# Side-chain choices in a minibinder for dynactin subunit 5

An arginine stood out on one strand of the target site, offering a positive charge among aromatic and aliphatic side chains. The target was dynactin subunit 5 from Dothideomycetes, and its partner was a 93-residue minibinder. Nothing here was measured: every structure and every effect on binding was predicted by computation.

Target sequence: MSRPAARKAAPKGEYIETDSGNKVSRRSAITGTANITLGGRTVIMADVQLRGDLHPTRSAPSQSGKDVTPTSISIGRCTVISQGSVIKPPSRISRGQVHYYPMKIGDNVFVGPNSTIQAISISSHVHVGNNCTIGPFVIIKENVKILPHTVVPANMVIASGSVIGGRPARVVGDVGEGWGVSGGGGGGLGVGGGGEEKWVEGGDLRELVRSIR

Starting binder sequence: SLDGYTILDAELFDAVSADGEPVKMASLLVQDADGNQERLILIFDPDTHEIVAFFFDGEVPFDESDVKFFEQDGDFFVDLNGEEDNIVNLDAQ

Predicted starting complex, target first:
Amino acid sequence: MSRPAARKAAPKGEYIETDSGNKVSRRSAITGTANITLGGRTVIMADVQLRGDLHPTRSAPSQSGKDVTPTSISIGRCTVISQGSVIKPPSRISRGQVHYYPMKIGDNVFVGPNSTIQAISISSHVHVGNNCTIGPFVIIKENVKILPHTVVPANMVIASGSVIGGRPARVVGDVGEGWGVSGGGGGGLGVGGGGEEKWVEGGDLRELVRSIR
Amino acid sequence: SLDGYTILDAELFDAVSADGEPVKMASLLVQDADGNQERLILIFDPDTHEIVAFFFDGEVPFDESDVKFFEQDGDFFVDLNGEEDNIVNLDAQ
């Protein structure tokens, strides 16, 4: 039987591949693309929304030399945004007007399916479970695990090495020395053996990215 | 180091750590000597004024010693690089 694995793999031709190795699903909903950067080898899965149209009203002024458009969403290298998740810049109302702030998601971040992210910053090697809500202006430091179905309220700071869970979120543990190391917690998409290495939560997601087609 | 940076705009928010401790969040728009603008977000303890977390979208490494928070007359202030022209009242509109 040659086809049961096909249900677990992306359909042929589902992803647009960029020169830097990003894989963007043809079924993703990306708006304001001029205001979005992807660091390379980053995956945007089906039905993900990236709201790059929500950008700061204060654009960086033109510099002699290298002018840039306003940044809304910056996503690093080897990061995976799973199906159905929403990435939306945080905002505040000030003097009767809405102001959007640029948001940054780091390298080797895994965002599980159907999660809503309004953080101002997510650092590297963070694992966000499925069906999470990450509120506006949340700062997530490196090496953090957010358990599935967690609601992180607005303006919360999550220290490095934390395991976070609950509604509302609180520290429920620490990731420990095995975070990001083989055998610390299988990722599920890759399989061991020769050239198809397993990925782990909090680790280098390069092999996970390679396995997604 | 943020040597040569200036503060163009600042805003202060109430925030909380995941351990439930109240903290303050300062959002600074900073500009280097070449006119490049970057966002610096600093989380500080309102009682000790110590920085507990930060986000900086610039390429230069942030050094916590570049920034000092203090209180005067019930208001929070930020001082970038020890320069009097870089002191901003975070509670002022």

In the starting model, that arginine, target R92, met E11 and F13 on the binder's first strand. The following binder loop made backbone hydrogen bonds with target N155 and V157, while the third and fourth strands rested against target residues including Y101, I139 and S121. Each trial made one replacement in the binder and compared it with the current lead, the best design up to that point.

## Trial 1: D19N

The predicted outcome for D19N, relative to the starting design, was a wash. In this binder loop, aspartate and asparagine both only grazed target V171. The negative charge therefore seemed to matter little, at least when a polar side chain of similar shape took its place. The starting design remained the current lead.

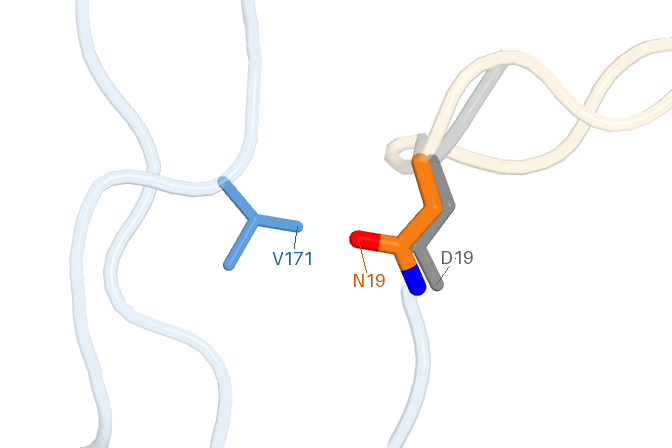
D19N beside target V171, with the old side chain in gray, the new one in orange and the target in blue. Here and below, any dashes link polar atoms that lie close in one sampled model; a bond that most other predictions lack is treated as absent in the text.

## Trial 2: D34R

Given D34R, modelled binding stayed about level. This loop residue made only glancing contact with target Q63 before and after. Tolerance of a full charge reversal suggested a position at the margin of the interface, and D34 was kept.

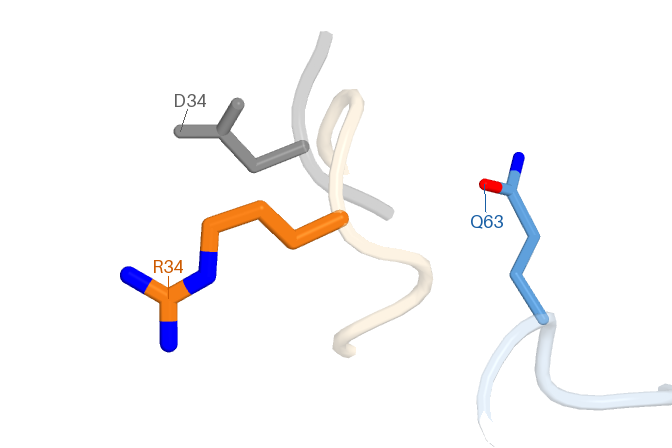
D34R beside target Q63.

## Trial 3: F13E

Following F13E, predicted binding was greatly enhanced. On the first strand, phenylalanine had rested against target R92 and F137. Glutamate gave up F137 but still lay along R92 and now formed a salt bridge with it, while binder E11 lost its own bridge to that arginine.

Elsewhere, binder S27 gained a hydrogen bond to target R92, binder M25 reached target N155, and binder A18 made a backbone hydrogen bond with target V171, although binder F55 left target S121. Glutamate plausibly suited the arginine because it offered both a short hydrocarbon stretch for packing and an opposite charge. F13E was carried forward in the current lead.

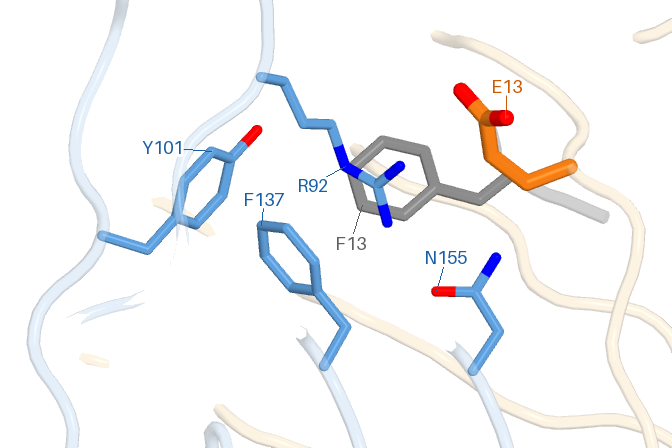
F13E among target R92, Y101, F137 and N155.

## Trial 4: R39A

The R39A variant was computed to bind about as well as the current lead. Arginine on the third strand had leaned on target Y101, whereas alanine met target P102 and I120 as the binder shifted position. Binder D9 picked up target H99 and Y101, and binder E11 settled against target R92. In exchange, binder I41 left target Y101, and backbone hydrogen bonds to target V171 and K141 disappeared. The gains and losses appeared to cancel, and the replacement was not kept.

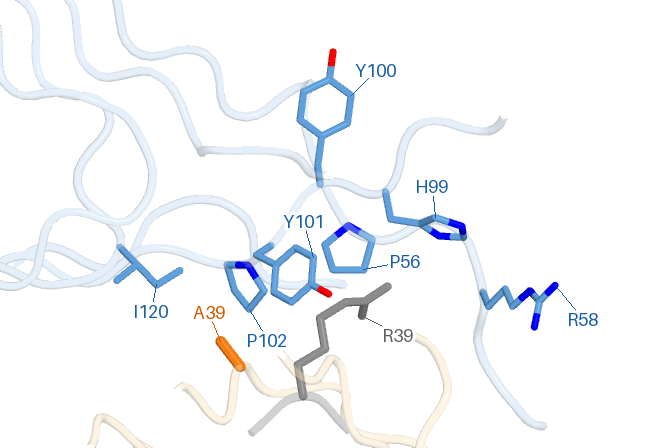
R39A with nearby target residues, including Y101, P102 and I120.

## Trial 5: D14M

Against the current lead, the predicted outcome for D14M was a large loss. This first-strand residue hydrogen-bonded through its backbone to target N155 in both versions, so the contacts did not explain the result. Aspartate may have supported the shape of the adjoining loop, or suited an exposed position better than methionine did. D14 stayed.

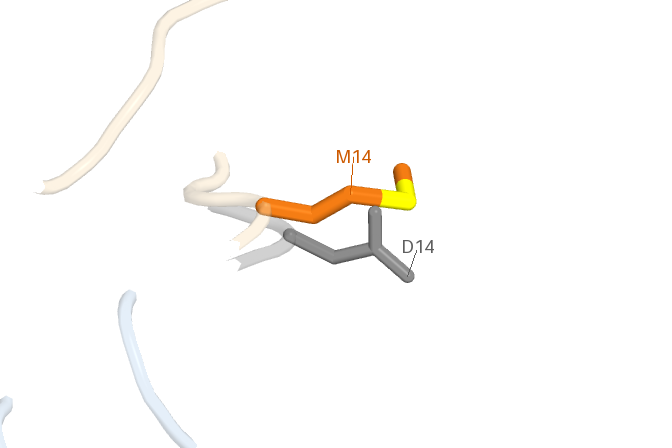
D14M, with no target residue close enough to be drawn.

## Trial 6: F55A

With F55A, expected binding dropped. The phenylalanine on the fourth strand had covered target P102 and I120, but alanine reached only I120, and binder I41 also lost touch with target F137. A methyl group was probably too small to cover the nonpolar surface offered by proline and isoleucine. The current lead kept F55.

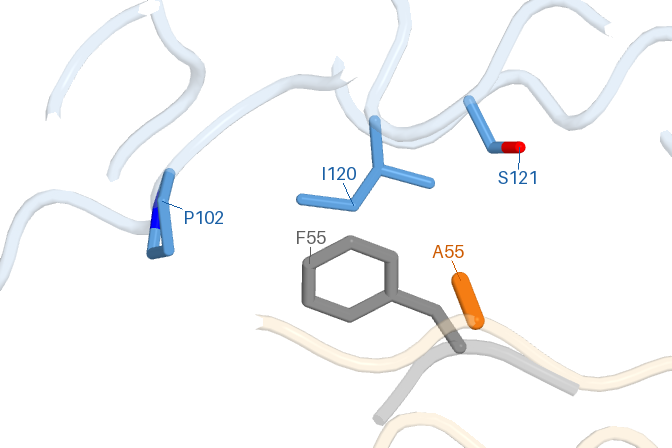
F55A beside target P102, I120 and S121.

## Trial 7: D19I

Following D19I, modelled binding was sharply reduced. Aspartate had only brushed target A159 and V171, while isoleucine made fuller contact with V171, and binder E13 gained a hydrogen bond to target N155. However, binder D14 and V16 lost their backbone hydrogen bonds to N155, and V16 came away from target M156.

Since asparagine had been tolerated here on the starting design, loss of charge was an unlikely sole cause. The branched, nonpolar side chain more likely disturbed the loop's backbone pairing with the target. D19 was retained.

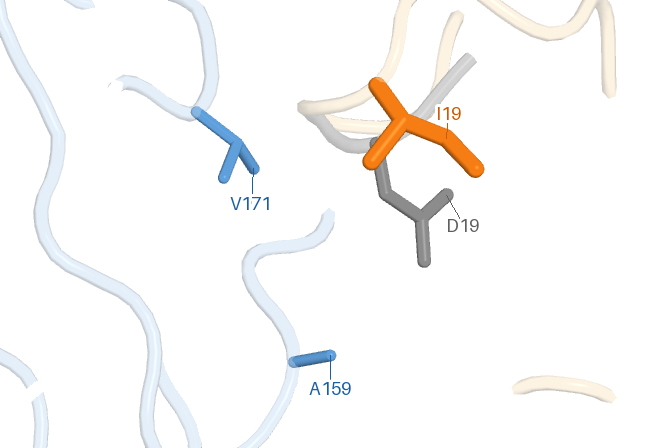
D19I beside target A159 and V171.

## Trial 8: E13A

The E13A variant was predicted to be a far weaker binder than the current lead. Alanine could not form the salt bridge and scarcely reached target R92. The binder's fourth strand changed too, losing its hold on target K141, I139 and P102 while gaining S121. The earlier benefit of F13E thus seemed to come from what glutamate supplied, since merely doing without the ring was not enough. E13 stayed.

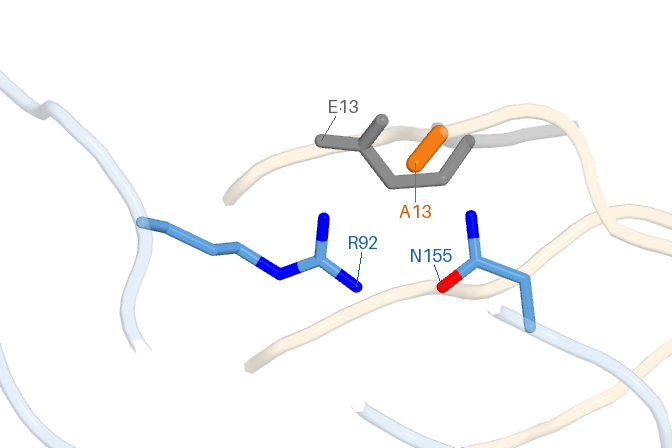
E13A beside target R92 and N155.

## Trial 9: D57I

For D57I, the computed outcome against the current lead was a loss. The loop aspartate had rested on target P102, and isoleucine added target K104. Binder E11 regained its links to target R92 and Y101, but binder A18, M25 and S27 lost the contacts that had arrived with F13E. The extra nonpolar contact apparently did not repay that rearrangement or the removal of a negative charge near a lysine. The replacement was set aside.

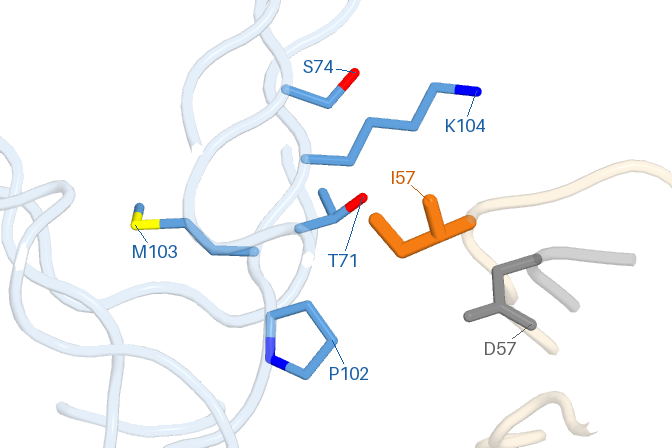
D57I near target P102, M103 and K104, with the old binder laid onto the new pose.

## Trial 10: E13V

Given E13V, predicted binding fell steeply. Valine still lay against target R92 but could not pair with its charge. Binder E11 took over the salt bridge, yet backbone hydrogen bonds to target V171 and K141 were lost, and binder F55 left target P102.

Phenylalanine, alanine and valine had now all fared much worse than glutamate. The simplest inference was that the arginine needed an acidic partner at binder position 13, and that one at position 11 was no substitute. E13 was kept.

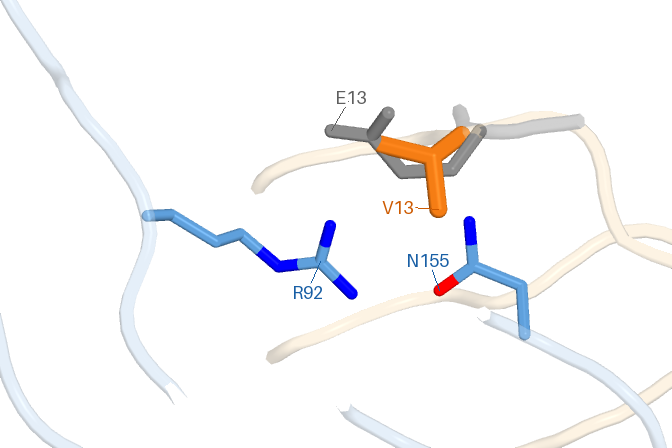
E13V beside target R92 and N155.

## Trial 11: A18E

Following A18E, expected binding was greatly reduced. The loop alanine had nestled against target M156 and I158 while its backbone paired with target V157 and V171. The glutamate variant could not be placed reliably on the target, so its contacts were unknown. A long, charged side chain was probably hard to accommodate where the chains ran so close together among nonpolar residues. A18 remained.

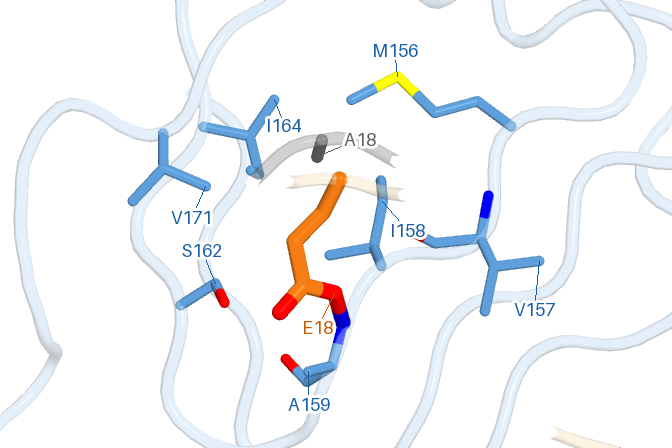
A18E with nearby target residues, including M156, V157, I158 and V171.

## Trial 12: F55I

The F55I variant was modelled as a much weaker binder than the current lead. Isoleucine kept target I120 but traded P102 for S121. Binder S27 and V52 lost their hydrogen bonds to target R92 and K141, respectively, and binder A53 left target I139.

Both replacements at position 55 had given up target P102, which pointed to the value of the ring's reach. Size alone could not explain why isoleucine cost more than alanine, and its branching near the backbone may have fitted poorly. F55 was retained.

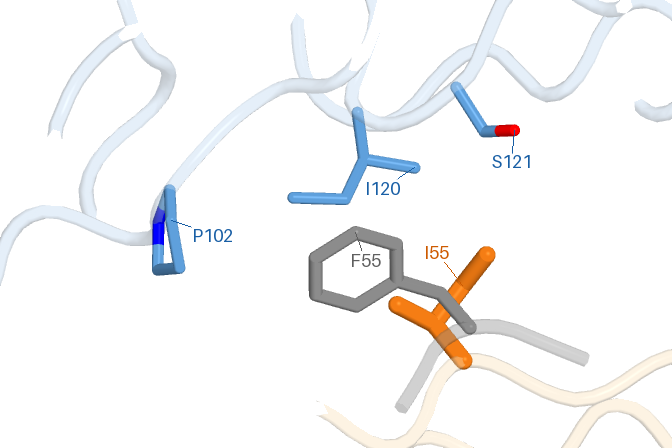
F55I beside target P102, I120 and S121.

## Trial 13: G35N

Compared with the current lead, G35N was predicted to bring neither gain nor loss. Glycine on the third strand had skimmed target Q63, and asparagine made no lasting contact with the target. So faint a contact was apparently dispensable, and the current lead was unchanged.

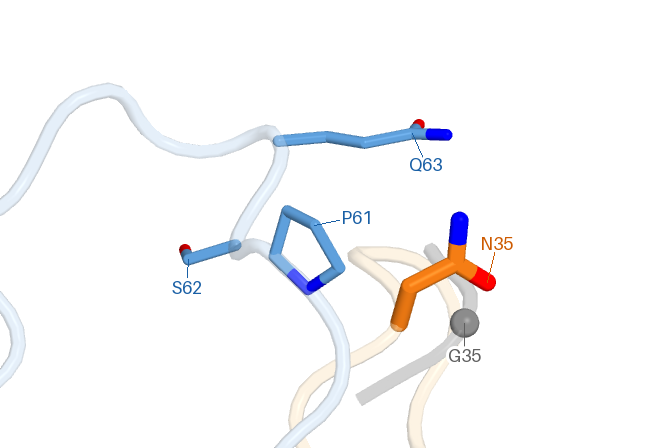
G35N near target P61, S62 and Q63.

## Trial 14: D57F

With D57F, computed binding declined. Where aspartate had met only target P102, the ring spread across target T71, S74, P102 and M103. As with isoleucine, binder E11 regained its links to target R92 and Y101, while binder A18 and S27 lost hydrogen bonds to target V171 and R92. Binder I41 also left target F137.

Both nonpolar replacements had enlarged the local contact while disturbing distant ones, which suggested that the small acidic residue better suited the binder's overall seating. D57 stayed.

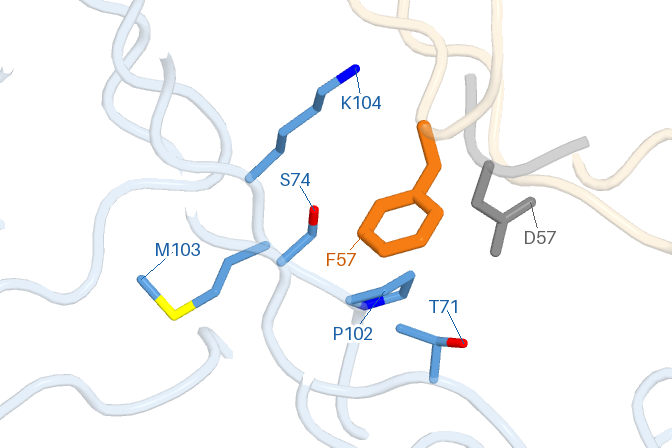
D57F among target T71, S74, P102, M103 and K104.

## Trial 15: N36S

Following N36S, predicted binding was essentially unaltered. The third-strand asparagine had lightly touched target S62 and S64, and serine found no consistent partner. Like binder positions 34 and 35, this one faced a polar target loop and seemed to contribute little. The replacement was not adopted.

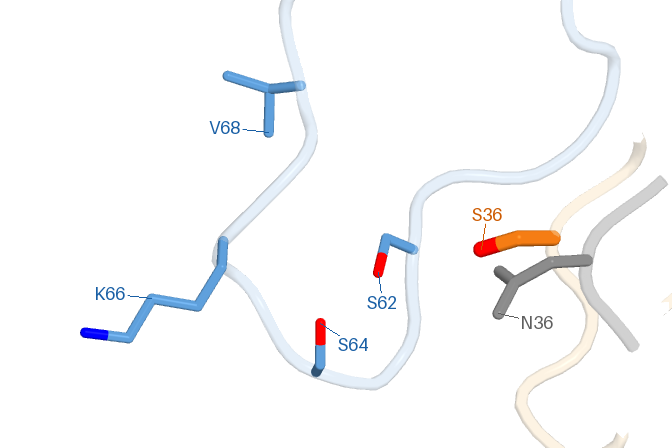
N36S near target S62, S64, K66 and V68.

## Trial 16: R39F

The R39F variant was predicted to be a stronger binder than the current lead. Phenylalanine preserved the third strand's contact with target Y101 and extended it to target P56, R58 and P102. Binder D9 also gained a salt bridge with target R58.

Aromatic rings sit well against prolines, tyrosines and the flat end of an arginine. Removing a positive charge near R58 may have helped, but alanine had done that without benefit, so the ring's packing was the likelier cause. R39F joined F13E in the current lead.

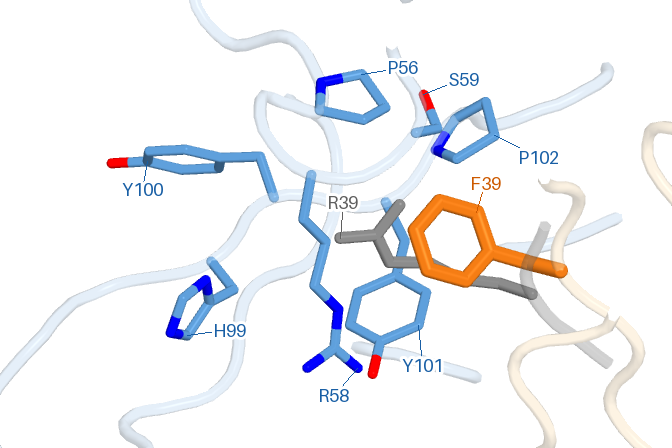
R39F with nearby target residues, including P56, R58, Y101 and P102.

## Trial 17: A15F

The modelled outcome for A15F, relative to the current lead, was a heavy loss. The loop alanine had only just reached target N155, whereas phenylalanine pressed against both N155 and F137 of the target. Binder D9 and E11 gained salt bridges with target R95 and R92, respectively.

However, binder D14 lost its backbone hydrogen bond to target N155, binder M25 left that same residue, and binder V16 left target M156. As with D19I, a new nonpolar contact seemed to come at the expense of the loop's close fit. A15 was kept.

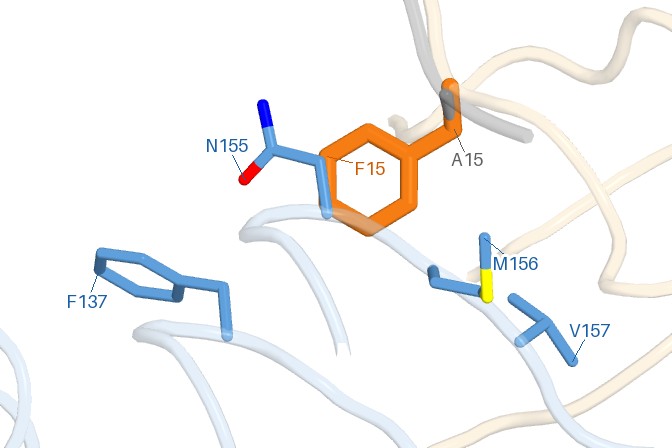
A15F among target F137, N155, M156 and V157.

## Trial 18: I43F

Given I43F, predicted binding rose. Isoleucine on the third strand had touched target I139, and phenylalanine reached target N155 and V157 as well. Binder A53 also met V157, and binder E11 regained its salt bridge with target R92. Binder E13 no longer packed against that arginine, though their salt bridge persisted, and binder I41 left target I120 and F137. The larger ring probably filled this mostly nonpolar patch well enough to outweigh those losses. I43F was carried forward.

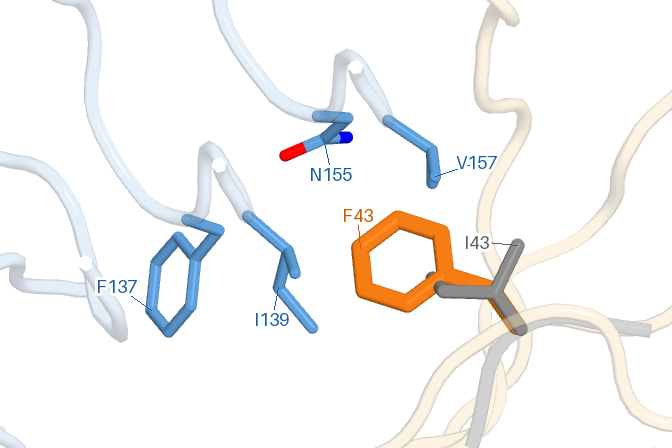
I43F among target F137, I139, N155 and V157.

## What this target wants from a binder

The best design overall combined F13E, R39F and I43F, and it was predicted to bind far better than the start, with a confidently modelled interface.

Final binder sequence: SLDGYTILDAELEDAVSADGEPVKMASLLVQDADGNQEFLILFFDPDTHEIVAFFFDGEVPFDESDVKFFEQDGDFFVDLNGEEDNIVNLDAQ

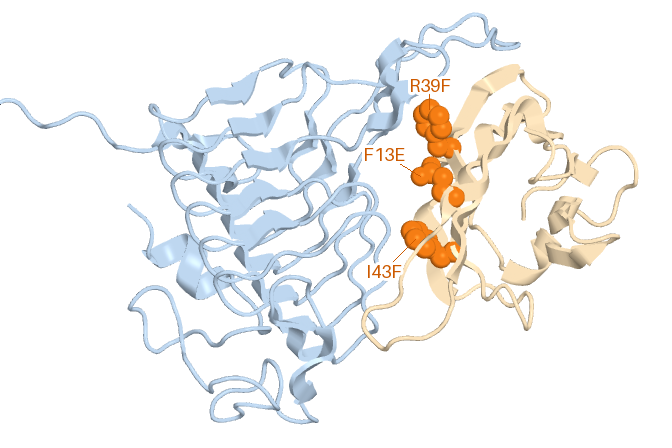
The whole final complex, with the target in pale blue, the binder in pale orange and the side chains that differ from the start as orange spheres.

The predictions favored glutamate at binder position 13 to pair with target R92, supported in the final model by binder E11 and S27. They also favored aromatic rings on the binder's third and fourth strands: F39 against target P56, R58, Y101 and P102, F43 against target I139, N155 and V157, and F55 against target P102 and I120.

Along binder residues 14 to 19, the predictions favored preserving the backbone pairing with target N155 and V157. That meant keeping aspartate at 14, alanine at 15 and 18, and a small polar residue at 19. Binder positions 34 to 36 were indifferent to the replacements tried.

The choices to avoid, by these predictions, were a nonpolar residue at binder position 13 or 57, a smaller aliphatic residue at 55, and bulkier side chains in the backbone-paired stretch. Added local contact was a poor guide on its own, because several variants that touched more of the target gave up hydrogen bonds elsewhere and were expected to bind more weakly.